Designing an antibody against a YmaF family protein

The target is a YmaF family protein from Desulfosporosinus: MRTGLTHVHSFSFVTSVNDQHSHTIAGQTSLGAAYGVSHVHCYKGTTSWNSGHVHYYSNITGPAIYLADGSHVHCHRGTTAMENNHSHSYCGTDYPSC

The starting antibody Fv, numbered sequentially along its heavy (HC) and light (LC) chains, is: VH: EVQLLESGGGLVQPGGSLRLSCAVSGITISDYDMNWVRQAPGKGLEWIGIIYDGGTKSYATWAKGRFTISRDNSKNTVYLQMNSLRAEDTAVYYCARNGEDYLSFHTMELWGQGTLVTVSS VL: DIQMTQSPSSVSASVGDRVTITCQSSPSINFNFLSWYQQKPGKAPKLLIYEASTLESGVPSRFSGSGSGTDFTLTISSLQPEDFATYYCGGFDTNSYKSTFGGGTKVEIK

Predicted starting complex, target first:
């Protein structure tokens, strides 16, 4: 059963360089899910194509980080799935939402 | 109504190869992650691997190199190619579809009936 | 691959009993990716609980799940005749992108 949260976040950030290249991770999160006194979002997708391949990624964000204007962001941190015997780490912040 | 139907099981000798099919109706398989799972007689469930909706594959360490998952979107069918079969590969083989719900990622929401593979000399 | 250690391996219980089944992961996993399955003899597994504690549609409220990190629990508050089955936890690891199952818990009539 889904939580009642009704917003998503767009994200776009670059992975680490590995095997002499990087990829862009971009998309939208799930709707929010309760997480203690805060909330989190799930996300998944496929990176941009580079060097002849893509990588799958899937994870859950950190809890909400509130900004001065009352909107909030979430941290995205993890590692992509392996492809062509390598993977990429990533650590980025999504765009604000309310 | 969504249905997953495994086929291609049967008797095979050690060292042989077999390709299993999971025919899917009621949905477009390229929108979903699709797993293969096996169960030896009297034993527990054992995850083999997955093909994600974007085509990326992941395998249990023991399966990598011998088992290969593929998909034919025009036939709405997922395959499991099994090579160098051994007696311990005797099992019922299931395909299973992950949920697409944002909160149910990576749960095996719908299962086929299974197909029996017997590896014996 | 992650390890899912499920206990007990079997339990003998009576109708009306409270049954508790545990699942430990090594390493820890995100609770959003922990699920519980029920399997009756000769049948495919059936999803009961996802996101560690959320009941799948049509699952009776006597089933509940809890936990996070490394320790997860499935509880049947008052066992019914149709609940005699084998139960499995399943988990997904966001580091390796692999799934795994626990070894299973057979719930038998006493």

All structures and outcomes here are computed predictions, not laboratory measurements.

1. Problem: What follows from HC tyrosine 102 to leucine, LC asparagine 30 to arginine and LC phenylalanine 33 to leucine? Solution: The variant is predicted to bind worse. The original residues meet target Ser30, Ile60 and Asn59, respectively; their replacements cannot be placed reliably, leaving the cause open.

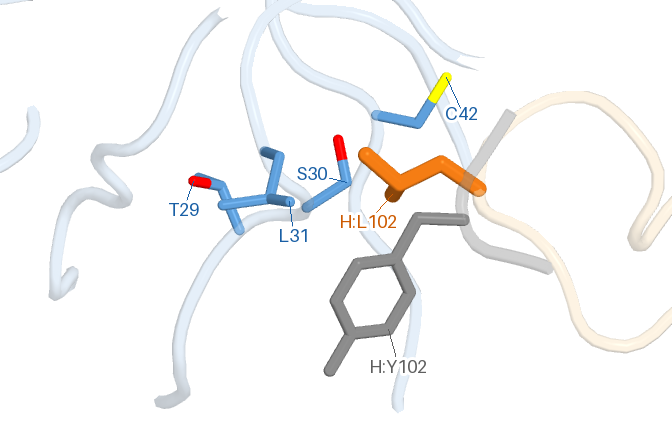
HC tyrosine 102 (gray) to leucine (orange) is overlaid on the parent's pose near target Ser30 (blue). Here and below, any dashes link polar atoms that lie close in one sampled model; the text goes by what most predictions agree on, which may be fewer bonds.

2. Problem: How do HC threonine 56 to methionine, HC leucine 103 to valine and LC asparagine 32 to valine fare? Solution: The calculation disfavors them. HC Thr56 lies against target Tyr56, and LC Asn32 against target Cys42 and Ile60. The edits may disturb these fits, but the new arrangement is uncertain.

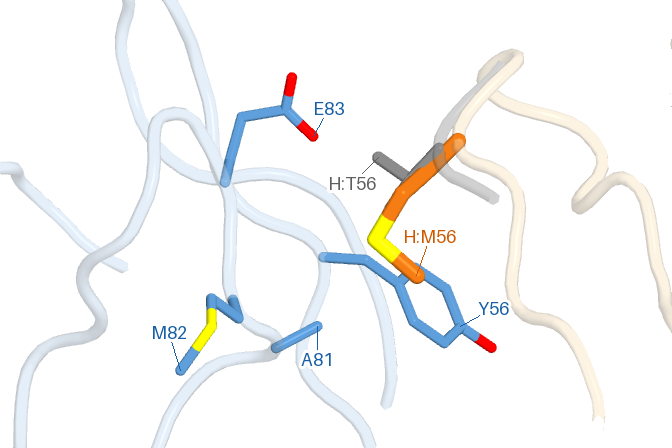
HC threonine 56 to methionine appears beside target Tyr56.

3. Problem: What about HC aspartate 101 to glutamine, LC glutamate 51 to tryptophan and LC threonine 54 to leucine? Solution: They are predicted to diminish binding. Two negative charges disappear, but only LC Glu51 even grazes the target, at Ala33, so contacts offer little explanation.

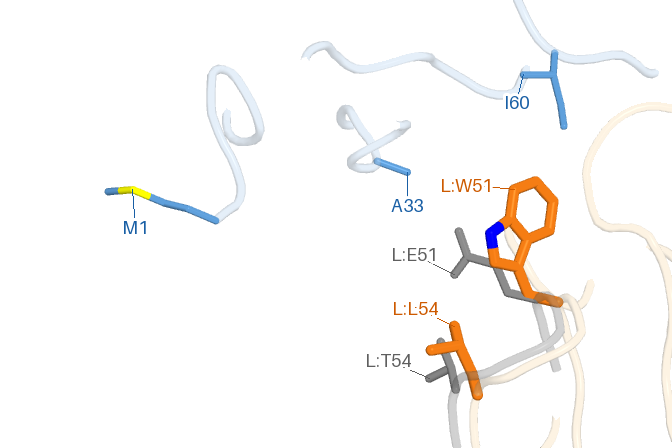
LC glutamate 51 to tryptophan and threonine 54 to leucine appear near target Ala33 and Ile60.

4. Problem: What comes of HC tyrosine 52 to arginine, HC phenylalanine 105 to proline and LC leucine 55 to phenylalanine? Solution: The variant is far inferior by the score, with no dependable pose. It removes rings from target Tyr56 and Cys42 through Lys44, and proline may distort CDR-H3.

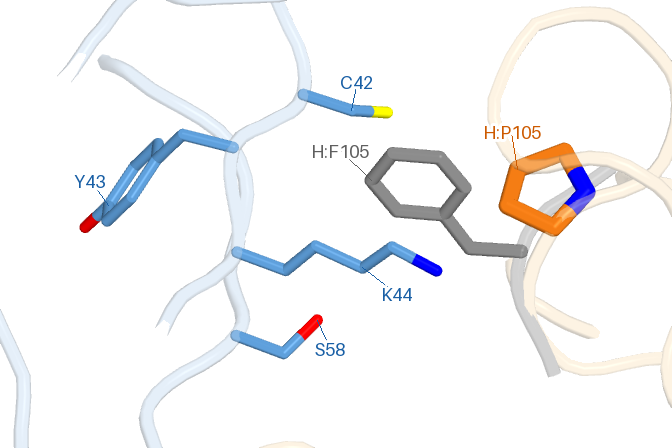
HC phenylalanine 105 to proline is overlaid on the parent's pose near target Cys42 and Lys44.

5. Problem: How do HC tyrosine 102 to phenylalanine, LC asparagine 30 to tyrosine and LC phenylalanine 31 to tyrosine compare? Solution: Predicted binding is about the same, and the parent stays. HC Phe102 keeps target Ser30 and adds Thr29, while LC Tyr30 keeps target Ile60. LC Tyr31 trades packing on target Tyr35 for a hydrogen bond to Ala34's backbone.

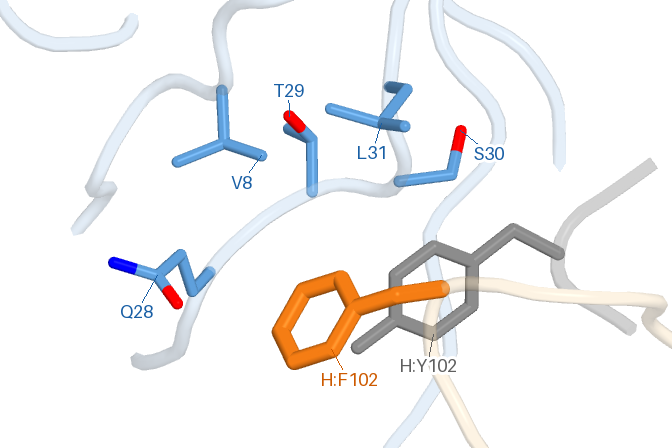
HC tyrosine 102 to phenylalanine appears beside target Thr29 and Ser30.

6. Problem: What results from HC glycine 54 to proline, HC tyrosine 102 to leucine and LC asparagine 95 to glutamate? Solution: The variant is predicted to bind better and becomes the parent. In CDR-H2, proline rests on target Thr46 and Tyr56, where glycine only brushed Thr46. In CDR-L3, glutamate gains a hydrogen bond to target Thr79, while HC Leu102 retains target Ser30. Either gain could contribute.

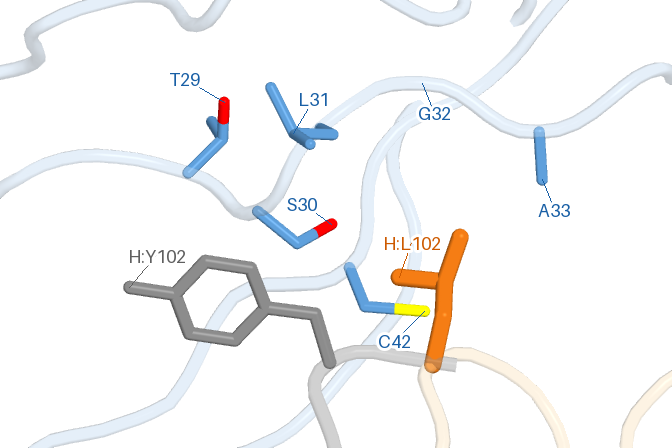
HC tyrosine 102 to leucine appears beside target Ser30.

7. Problem: What about HC aspartate 33 to leucine, HC histidine 106 to glutamine and LC tyrosine 97 to phenylalanine? Solution: The calculation strongly disfavors them and settles on no clear pose. In the parent, HC His106 hydrogen-bonds to target Ser58. LC Tyr97 covers target Tyr56 through Ser58 and Thr79 through Ala81, hydrogen-bonding to the Ser58 and Thr79 backbone. Losing its hydroxyl may matter, though that edit is not isolated.

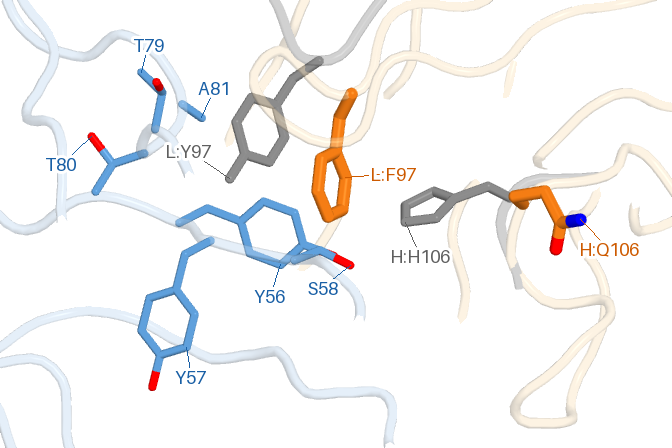
LC tyrosine 97 to phenylalanine and HC histidine 106 to glutamine are overlaid on the parent's pose near target Ser58 and Thr79.

8. Problem: How do HC leucine 103 to phenylalanine and LC phenylalanine 33 to leucine fare? Solution: They are predicted to boost binding, and both carry forward. HC Phe103 in CDR-H3 leaves target Ala33 for Tyr35, Val40 and Ile60, a hydrophobic patch that plausibly suits a ring. LC Leu33 stays on target Ile60. The pose shifts, bringing HC Leu102 onto target Val40 and His41 but breaking the HC His106 hydrogen bond.

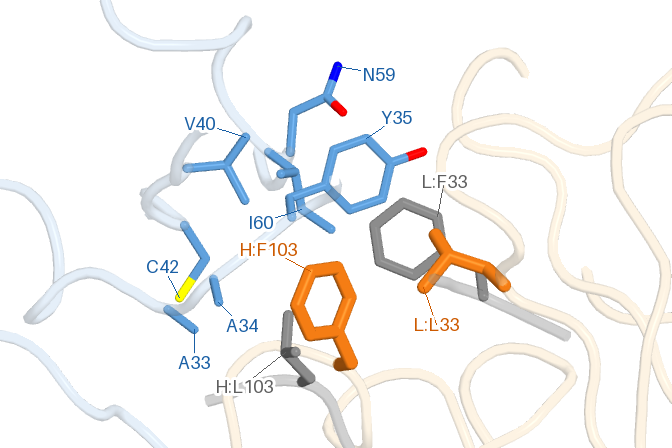
HC leucine 103 to phenylalanine and LC phenylalanine 33 to leucine appear near target Tyr35, Val40 and Ile60.

9. Problem: What follows from HC proline 54 to arginine and LC threonine 94 to serine? Solution: Predicted binding hardly moves, so the parent remains. Arginine keeps target Tyr56 but loses Thr46, and serine, like threonine, only skims the target near Asn59. Proline thus seems replaceable.

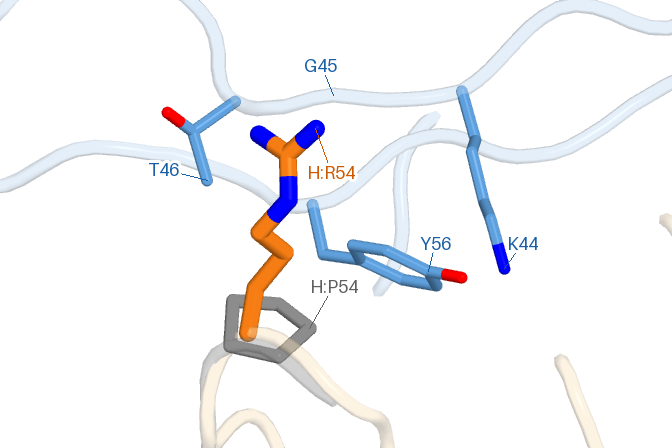
HC proline 54 to arginine appears near target Thr46 and Tyr56.

10. Problem: What comes of LC phenylalanine 31 to asparagine, LC tyrosine 50 to leucine and LC tyrosine 97 to asparagine? Solution: The variant is computed to be highly unfavorable, its pose unresolved. LC Phe31 covers target Tyr35, Ile60 and Thr61, while framework LC Tyr50 has no steady contact. Small, polar asparagines probably cannot replace the two interface rings.

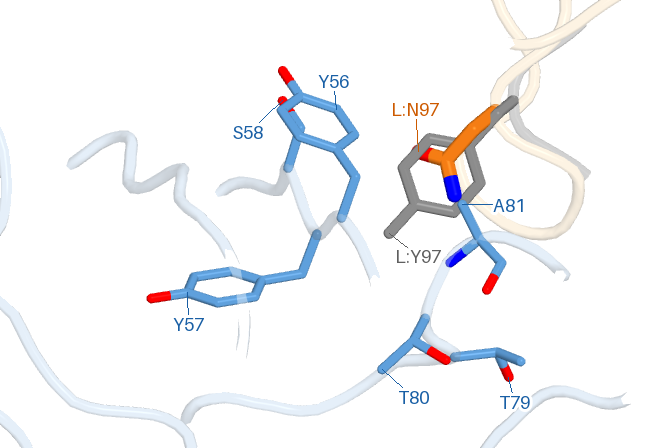
LC tyrosine 97 to asparagine appears near target Tyr57 and Thr79.

11. Problem: What about LC phenylalanine 31 to tryptophan and LC tyrosine 97 to arginine? Solution: Predicted binding is far worse, without a trustworthy pose. Both replacements are large, so bulk alone seems insufficient; arginine lacks the ring that LC Tyr97 lays against target Tyr56 and Tyr57.

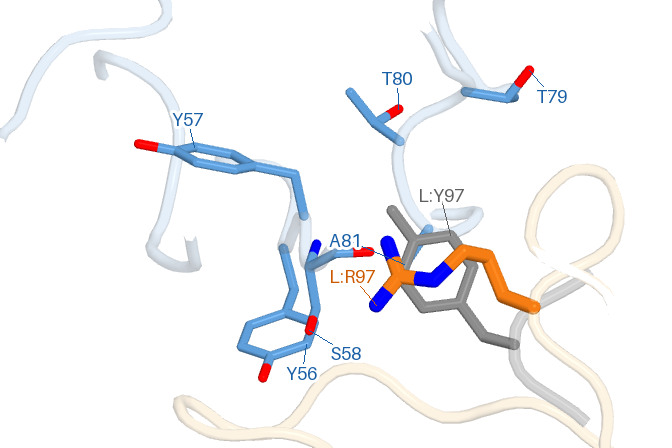
LC tyrosine 97 to arginine appears near target Tyr56 and Tyr57.

12. Problem: How do HC aspartate 53 to valine and HC aspartate 101 to glutamate compare? Solution: The calculation finds little difference, and the parent stands. Valine gives up a salt bridge to target Lys44, which therefore appears dispensable. Neither acid at HC 101 holds a steady contact.

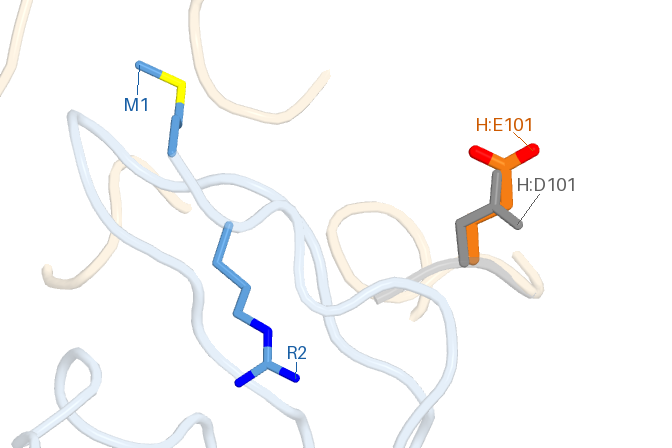
HC aspartate 101 to glutamate appears with target Met1 and Arg2.

13. Problem: What results from HC aspartate 101 to serine and HC phenylalanine 105 to tyrosine? Solution: The variant is about level by the score and is not kept. Serine stays clear of the target. Tyrosine preserves contact with target Cys42 and adds a hydrogen bond to Ser58, perhaps only repaying the water it displaces.

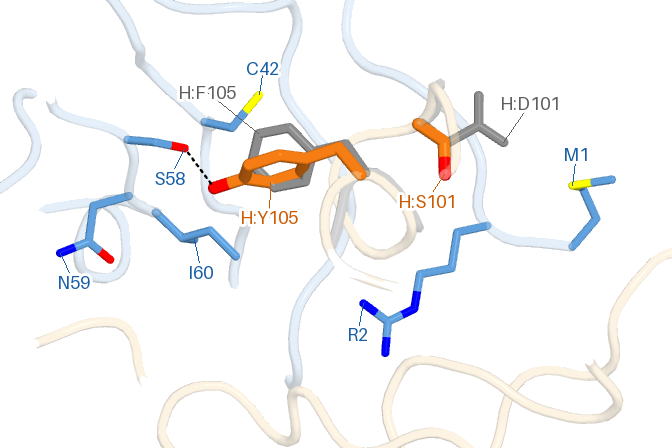
HC phenylalanine 105 to tyrosine and aspartate 101 to serine appear with target Arg2, Cys42 and Ser58.

14. Problem: How do HC aspartate 101 to serine, HC leucine 102 to methionine and LC tyrosine 97 to isoleucine fare? Solution: They are predicted to diminish binding greatly, leaving the pose in doubt. Serine was just tolerated, and methionine may upset packing on target Val40 through Cys42. The likelier cause is losing LC Tyr97, since every replacement there accompanies a large drop.

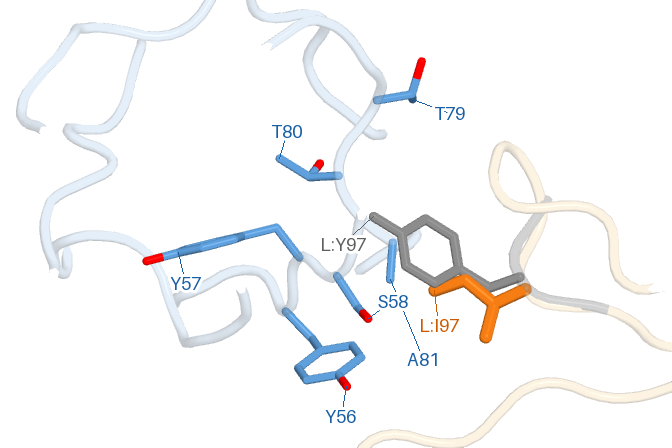
LC tyrosine 97 to isoleucine is overlaid on the parent's pose near target Tyr57 and Thr79.

15. Problem: What follows from HC histidine 106 to phenylalanine, LC threonine 54 to glutamine and LC phenylalanine 92 to tyrosine? Solution: The calculation favors this variant, making it the parent. Where histidine only grazed target Ser58, phenylalanine presses against Cys42, Asn59 and Ile60, plausibly burying more nonpolar surface. LC Gln54 and Tyr92 newly brush target Arg2 and Ser58, respectively, and LC Glu51 gains a salt bridge to Arg2. The credit cannot be divided.

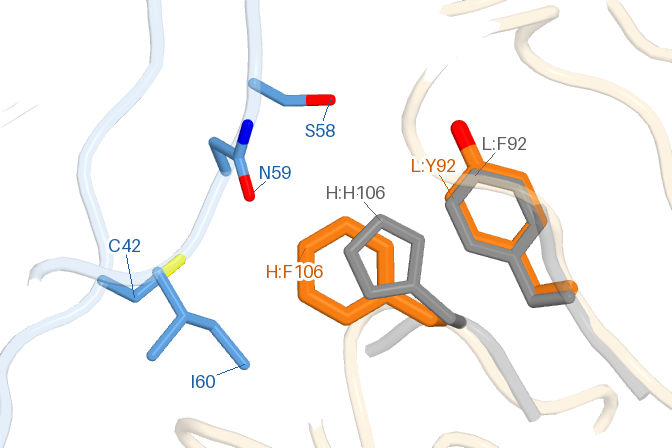
HC histidine 106 to phenylalanine and LC phenylalanine 92 to tyrosine appear near target Cys42, Ser58 and Ile60.

16. Problem: What about HC tyrosine 52 to phenylalanine, HC phenylalanine 103 to serine and LC phenylalanine 31 to leucine? Solution: The variant is predicted to bind worse. HC Phe52 keeps target Tyr56, and LC Leu31 keeps target Ile60 while trading Thr61 for Tyr35. HC Ser103, however, abandons target Arg2, Tyr35, Val40 and Ile60 and scarcely reaches Cys42, the likeliest explanation.

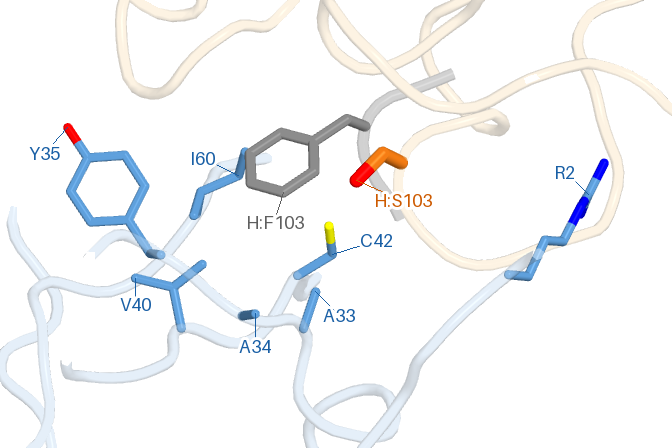
HC phenylalanine 103 to serine appears near target Tyr35, Val40 and Ile60.

17. Problem: What comes of HC tyrosine 52 to isoleucine, HC phenylalanine 103 to glutamate and LC glutamine 54 to tyrosine? Solution: They are computed to be very unfavorable, with no reliable placement. Target Tyr56 loses an aromatic partner, and a charge probably suits the hydrophobic patch around target Val40 poorly.

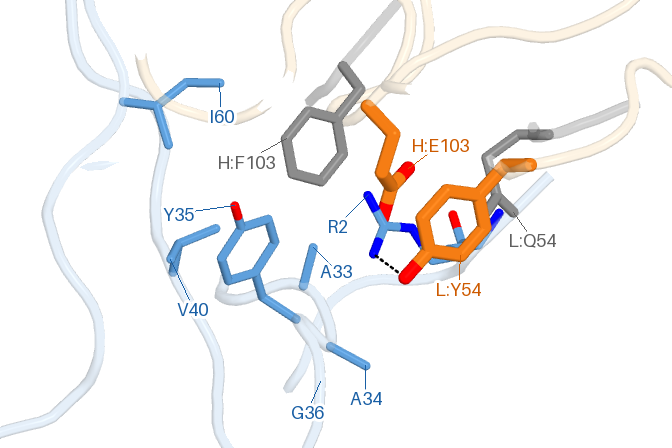
HC phenylalanine 103 to glutamate and LC glutamine 54 to tyrosine appear near target Arg2, Tyr35 and Val40.

18. Problem: How do HC aspartate 33 to threonine, HC tyrosine 52 to alanine and HC leucine 102 to phenylalanine fare? Solution: The variant is far inferior by the score. HC Phe102 adds target Ala33, Val40 and Ile60 to its contacts, but HC Thr33 loses a faint touch on target Tyr56, and the salt bridge to target Lys44 breaks. HC Ala52 still meets target Tyr56, presumably covering much less of it.

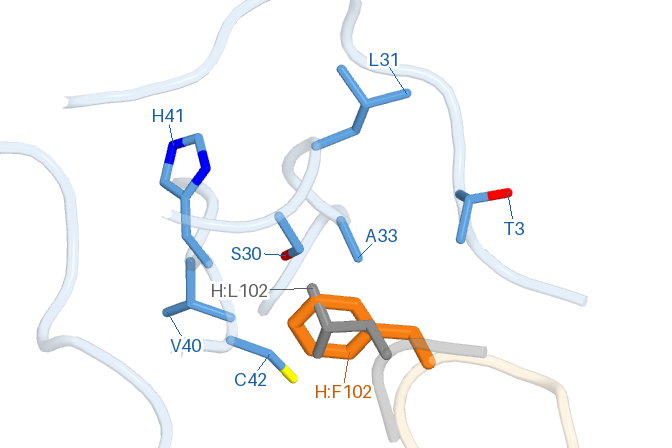
HC leucine 102 to phenylalanine appears near target Val40, His41 and Cys42.

Variant 15 is the best overall, predicted to bind far better than the start, with a moderately confident interface: VH: EVQLLESGGGLVQPGGSLRLSCAVSGITISDYDMNWVRQAPGKGLEWIGIIYDPGTKSYATWAKGRFTISRDNSKNTVYLQMNSLRAEDTAVYYCARNGEDLFSFFTMELWGQGTLVTVSS VL: DIQMTQSPSSVSASVGDRVTITCQSSPSINFNLLSWYQQKPGKAPKLLIYEASQLESGVPSRFSGSGSGTDFTLTISSLQPEDFATYYCGGYDTESYKSTFGGGTKVEIK

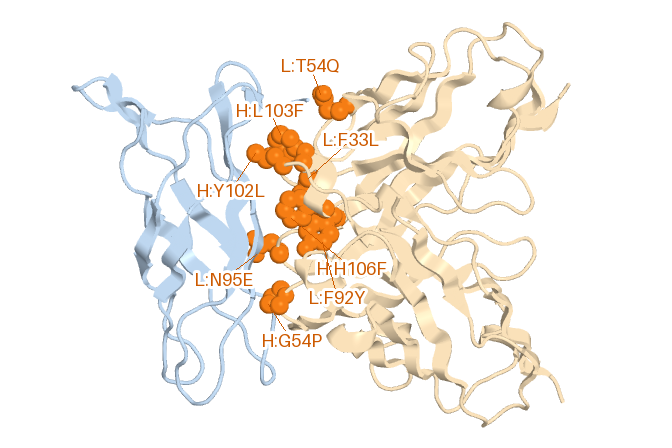
The final complex shows the target in pale blue, the binder in pale orange and changed side chains as orange spheres.

The predictions favor tyrosine at LC 97, against the target segments around Tyr57 and Thr79, and an aromatic ring at HC 52 against target Tyr56. They favor hydrophobic cover for target Tyr35, Val40, Cys42 and Ile60, supplied by HC Leu102, Phe103 and Phe106 with LC Phe31 and Leu33. HC Pro54 and LC Glu95, which hydrogen-bonds to target Thr79, also belong to the favored design, whereas HC 53 and 101 appear tolerant.

Although these lessons come from combined edits, the calculations argue against replacing LC Tyr97, removing the ring at HC 52, or making HC 103 small and polar or charged. An extra hydrogen bond or wider contact does not by itself ensure better predicted binding.